# Editing a minibinder against a Clostridium perfringens HTH cro/C1-type domain-containing protein

Target sequence: MYISMDDKICKRIKDLLHINNIPFNTLSNFLNMEEEKLDNILNGNEKICISDFEKICILFKCPMDKMLDFKNEFKVEPSIVSLLNDKTVSADELMKLIFYINNISINIEMMEHILINK

Starting binder: SLEEIRRLYEPMKRFLVPALRFLIKLADNDDDDEEELRARARELTPTLEELNKIFAYLKYELKYASQ

Backbone model:
Amino acid sequence: MYISMDDKICKRIKDLLHINNIPFNTLSNFLNMEEEKLDNILNGNEKICISDFEKICILFKCPMDKMLDFKNEFKVEPSIVSLLNDKTVSADELMKLIFYINNISINIEMMEHILINK
Amino acid sequence: SLEEIRRLYEPMKRFLVPALRFLIKLADNDDDDEEELRARARELTPTLEELNKIFAYLKYELKYASQ
């Protein structure tokens, strides 16, 4: 399944990359995607598959429905991905680590909600 | 059952502690050398990958059990 990348979605993702100081090549490597392909996607010239879009959402710890919501104010949850900042460590290893931590946190939050509310 | 899932779930959270400590050090802008940070990330990744699978599975089971 694929998602069409209109201008508002593209800008939102580019803004998230900028705010969190994530280099373009770091994201393309994380998605296992050629830089040219990612450029086409983020400029609206190519659709993105839903699994890759979900990875971006998890990376920024932003639920997909919030990422696609343009009727309400877009508030970004604090993102640990900004901890990559000026580090010289290979971004691939840190990106994968951050992705796992974010996804685990999302799942824990969901389970806590279920366990409290039964 | 919900109680069986809870009993498995609670102890598993402790395996996150090393990763959380690493994030705290990274956030403090520690001047650790690049090779040491890379080695720590490599050490933590297999555990986090496994935990990621476990918590995703437990979430699925919990949702099903809570119907």

The site is a mostly helical stretch of the target. Hydrophobic residues, including L97, I101, I104, I108, M111 and L115, run alongside Y100 and polar residues such as E93, N107 and E112. The binder meets it with two helices. Below, residues numbered 80 or higher are the target's, and lower numbers are the binder's.

All structures and binding outcomes here are computed, not measured. Each candidate is compared with the parent, the best design up to that point.

## L62->Q

Binder L62, late in helix 2, rests against target M111, I114 and L115. How does glutamine fare?

Prediction: The calculation strongly disfavors it and yields no reliable binding arrangement. A polar amide probably suits this hydrophobic patch poorly.

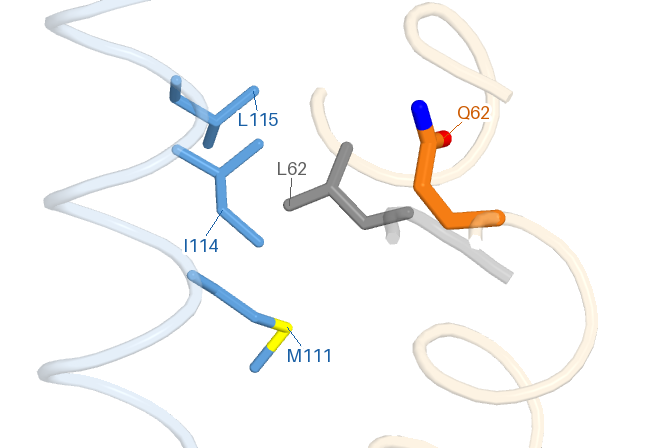
L62->Q laid onto the parent's pose near M111, I114 and L115, with the old side chain gray, the new one orange and target residues blue. The close-ups each come from a single predicted structure, whose polar contacts are dashed; the description keeps to bonds found in a majority of the models.

## L44->F

L44, in helix 2, lies against target L97. What does an aromatic ring do here?

Prediction: The modelled interaction gets much weaker. F44 only grazes L97, and binder F22 loses target L94. The ring may be too bulky to settle where leucine does.

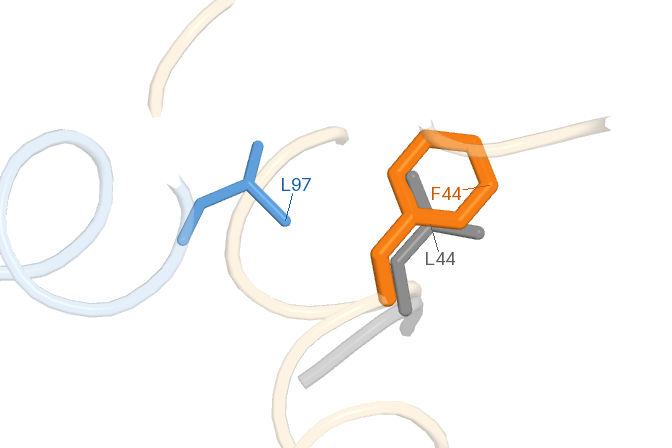
L44->F beside target L97.

## E34->I

E34, early in helix 2, touches target V89. What follows from replacing it with isoleucine?

Prediction: Predicted binding is stronger, and this candidate becomes the parent. I34 sits against T88, while binder R38 gains A91 and A41 gains L94 and L97, though L26 loses L83 and K87. A nonpolar side chain may nestle here more easily than a charged one.

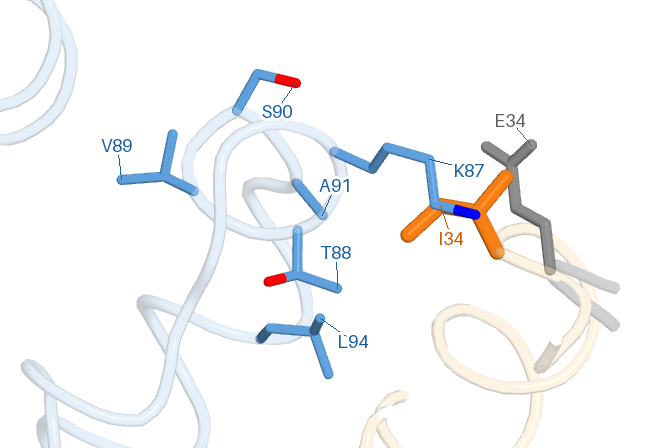
E34->I with target K87, T88, V89, S90, A91 and L94.

## T45->L

T45, midway along helix 2, contacts target K96 and Y100. How does leucine compare?

Prediction: The modelled interaction gets stronger, so the parent now carries E34->I + T45->L. L45 keeps both neighbors and also reaches E93 and L97, while A41 gives up L94 and L97. Leucine probably covers more nonpolar surface, including the carbon stems of the charged residues, and it also suits helices better than threonine.

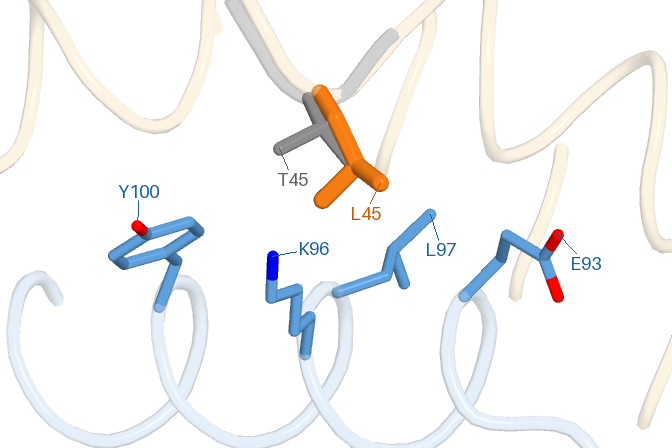
T45->L among target E93, K96, L97 and Y100.

## L58->V

L58, in helix 2, only brushes target M111. What happens with the shorter valine?

Prediction: This candidate is heavily disfavored, and its placement on the target is uncertain. So light a contact does not explain the drop; leucine may help hold the binder's own helices together.

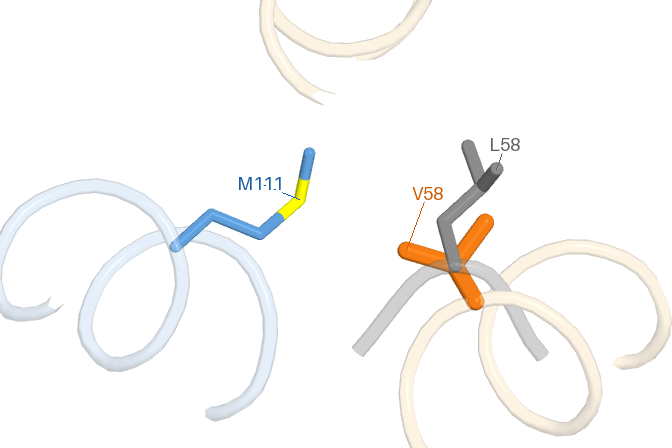
L58->V near target M111.

## L58->A

What if the same leucine, with its glancing M111 contact, becomes alanine?

Prediction: Predicted binding is much weaker. A58 still brushes M111, but binder Y9 loses M111 and L115, which I5 and L2 pick up, respectively. This shift suggests that L58 helps position helix 1.

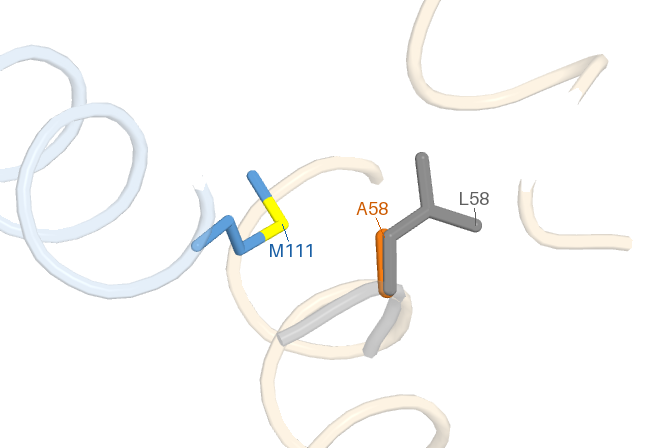
L58->A near target M111.

## L48->F

L48, in helix 2, sits against target L97, Y100 and I101. How is phenylalanine received?

Prediction: The calculation rates it about level with the parent, which stays. F48 touches the same residues, so this spot seems to have room for a ring without rewarding it.

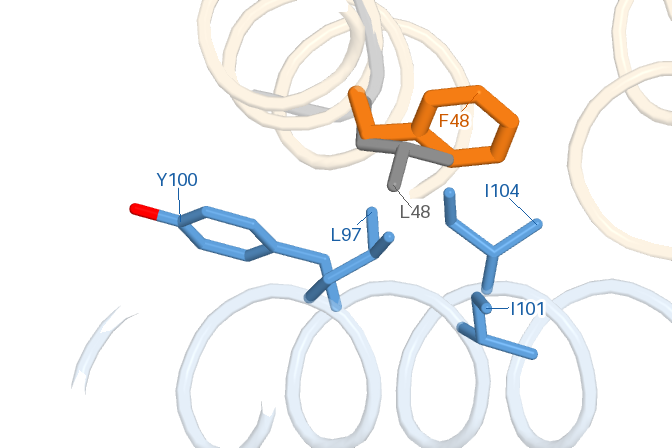
L48->F with target L97, Y100, I101 and I104.

## A41->S

A41, in helix 2, touches target E93 in the parent. What does adding a hydroxyl do?

Prediction: Predicted binding is essentially unchanged, and alanine stays. S41 keeps the E93 contact, probably because it is nearly as small.

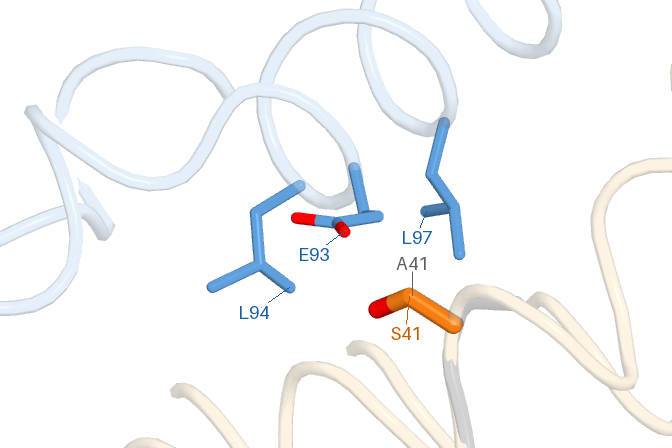
A41->S near target E93, L94 and L97.

## A65->K

A65, at the end of helix 2, has no lasting contact with the target. Does lysine change anything?

Prediction: The modelled interaction stays about the same, and the edit is not kept. K65 also finds no stable partner, so its charge likely faces solvent.

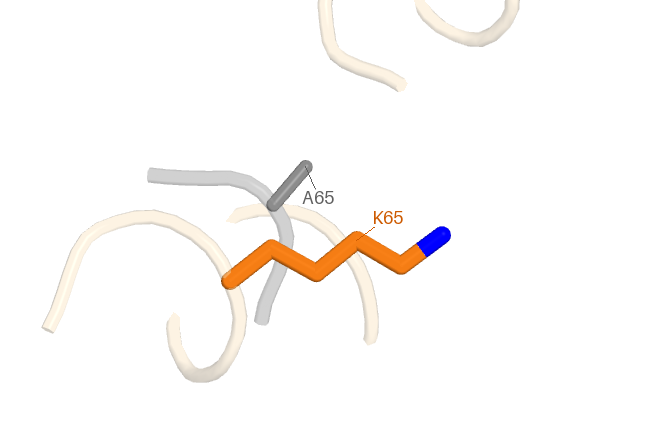
A65->K, with no target residue close enough to draw.

## Y9->R

Y9, in helix 1, lies against target I108, M111, E112 and L115 and hydrogen-bonds to E112. How does arginine perform?

Prediction: The modelled interaction gets far weaker. R9 forms a salt bridge with E112 but drops the hydrophobic contacts. Binder K13 loses its own bridge to E112, and L16 loses I104. The new charge pair apparently cannot replace the ring's packing.

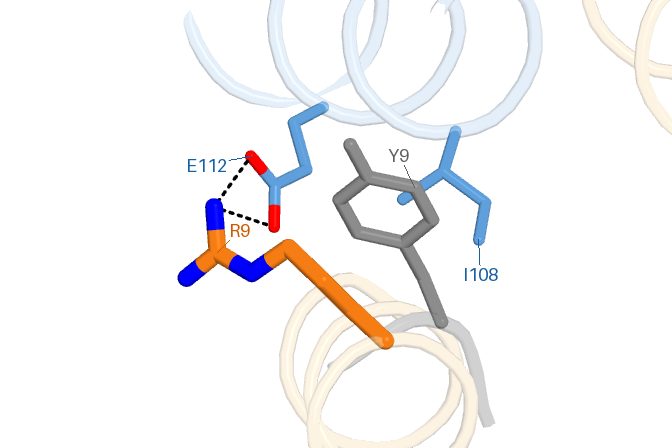
Y9->R near target I108 and E112, with the parent laid onto the new pose.

## F55->T

F55, in helix 2, presses against target I104, I108 and M111. What is the effect of threonine?

Prediction: Predicted binding is weaker. T55 only skims I104, N107 and M111, likely leaving the hydrophobic surface underfilled.

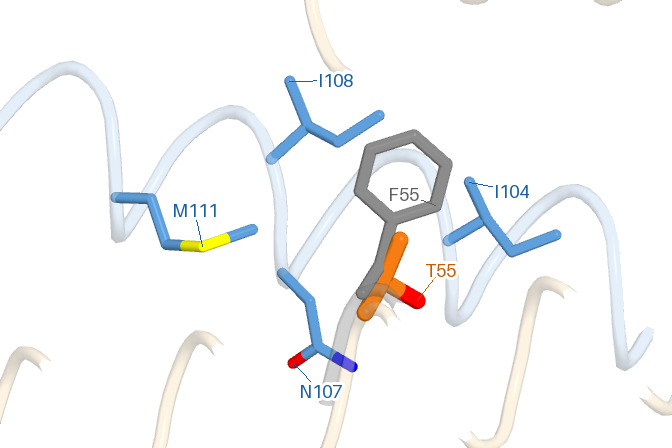
F55->T with target I104, N107, I108 and M111.

## A19->M

A19, in helix 1, lightly touches target I101 in the parent. What comes of the longer methionine?

Prediction: The calculation disfavors it by a wide margin. M19 makes no lasting target contact, and binder S66 loses a backbone hydrogen bond to K118. The contacts give no clear cause, though the space may only fit a small residue.

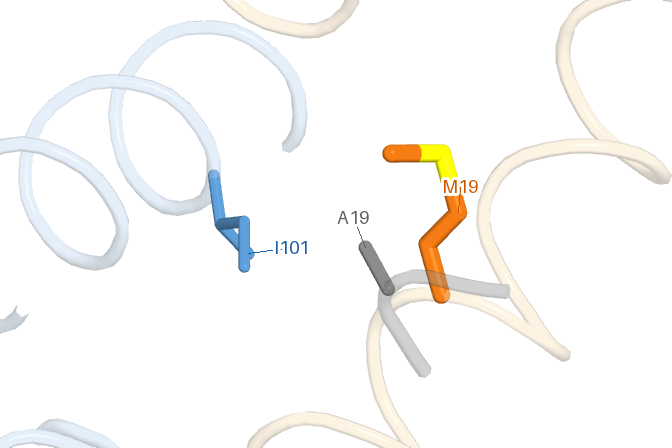
A19->M near target I101.

## L58->I

L58 makes only its faint contact with target M111. How does its isomer, isoleucine, do?

Prediction: Predicted binding is far weaker. I58 has no persistent target contact, and the S66 bond to K118 is gone. With valine and alanine also disfavored, leucine's particular shape seems to matter, perhaps within the binder's core.

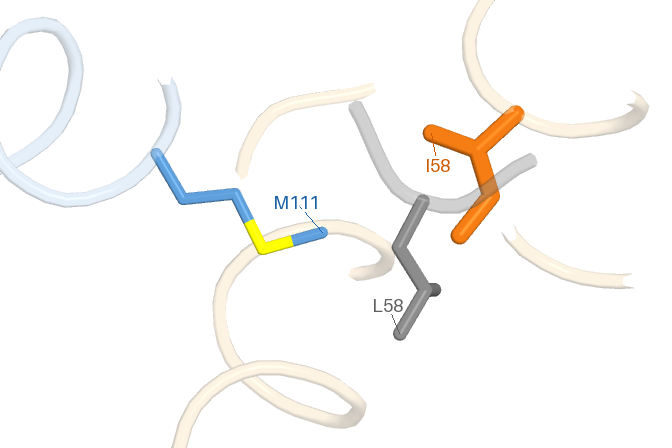
L58->I near target M111.

## R42->D

R42, in helix 2, touches target E93 and forms a salt bridge with it. What does reversing the charge do?

Prediction: The modelled interaction hardly changes, and the parent stands. D42 still touches E93, now placing like charges together, so the bridge probably contributes little. The S66 bond to K118 disappears here too, suggesting that its loss alone does not explain the drops in other candidates.

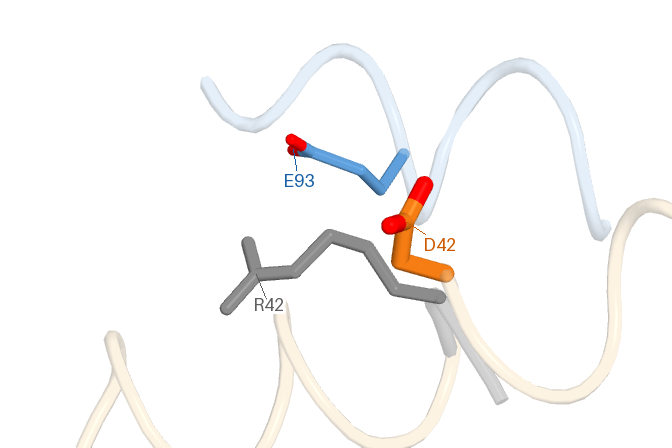
R42->D beside target E93.

## L48->M

What if L48, against target L97, Y100 and I101, becomes the more flexible methionine?

Prediction: Predicted binding is comparable, and leucine remains. M48 holds the same contacts. Together with phenylalanine, this suggests that several sizable hydrophobic side chains serve equally well.

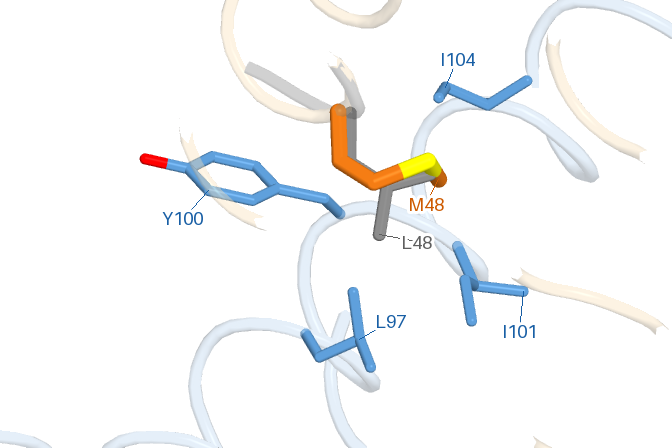
L48->M with target L97, Y100, I101 and I104.

## A41->N

A41 rests against target E93. How does asparagine fare in its place?

Prediction: It is sharply disfavored by the calculation, with no dependable model of the complex. Since serine is tolerated, size or asparagine's poor fit in helices is a likelier cause than polarity alone.

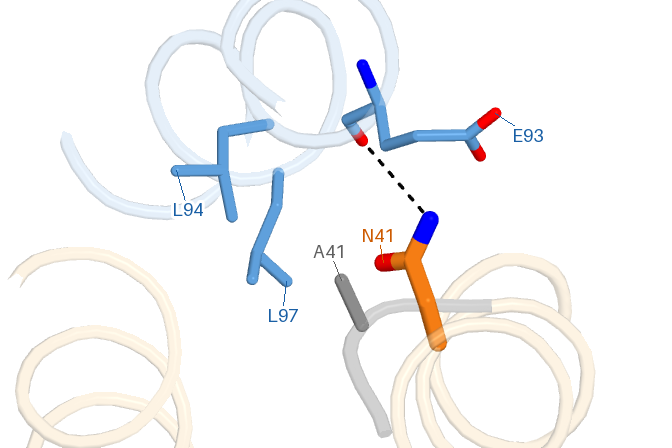
A41->N near target E93, L94 and L97.

## F55->L

F55 covers target I104, I108 and M111. What happens when leucine takes over?

Prediction: The modelled interaction gets much weaker. L55 touches I104, N107 and I108 but not M111, which binder K59 also loses, and new hydrogen bonds from R6 and Y9 to the target's backbone do not compensate. Both replacements point to a need for the ring, though the contacts do not explain why leucine does worse than threonine.

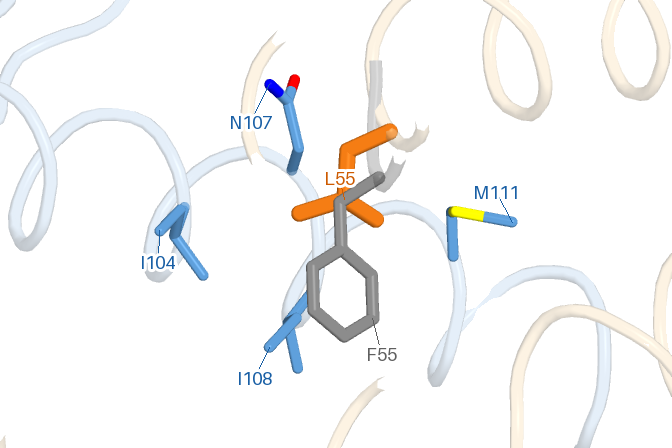
F55->L with target I104, N107, I108 and M111.

## The resulting design

The best design carries E34->I + T45->L. Its predicted binding is stronger than the starting binder's, and its interface is modelled with confidence.

Final binder: SLEEIRRLYEPMKRFLVPALRFLIKLADNDDDDIEELRARARELLPTLEELNKIFAYLKYELKYASQ

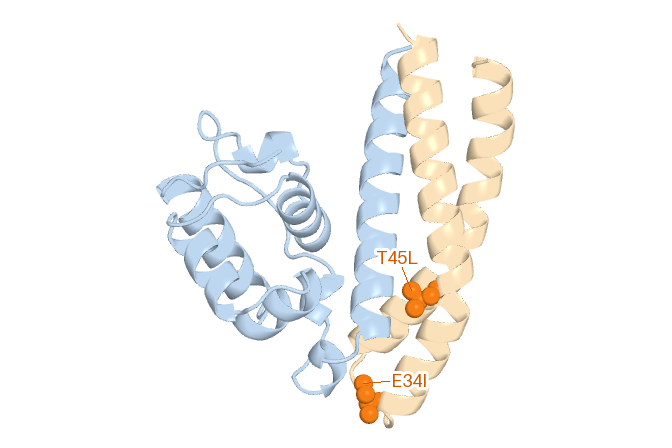
The whole final complex, with the target pale blue, the binder pale orange and the changed side chains as orange spheres.

## What this target wants

The predictions favor hydrophobic coverage along the target's helical face. Around target I104, I108, M111, I114 and L115, they favor the aromatic rings of binder Y9 and F55 and the leucine at 62. Around L97, Y100 and I101, they favor leucine at 44 and 45, with leucine, phenylalanine or methionine at 48. Isoleucine at 34, beside T88, is preferred to glutamate.

Positions with little target contact can matter too: the calculation favors leucine at 58, alanine at 19, and alanine or serine at 41. Charge changes at 42 and 65 make little predicted difference.

The predictions argue against trading hydrophobic packing for polar groups at 9 or 62, even for a salt bridge, against removing the ring at 55 or reshaping L58, and against the larger side chains tried at 19, 41 and 44.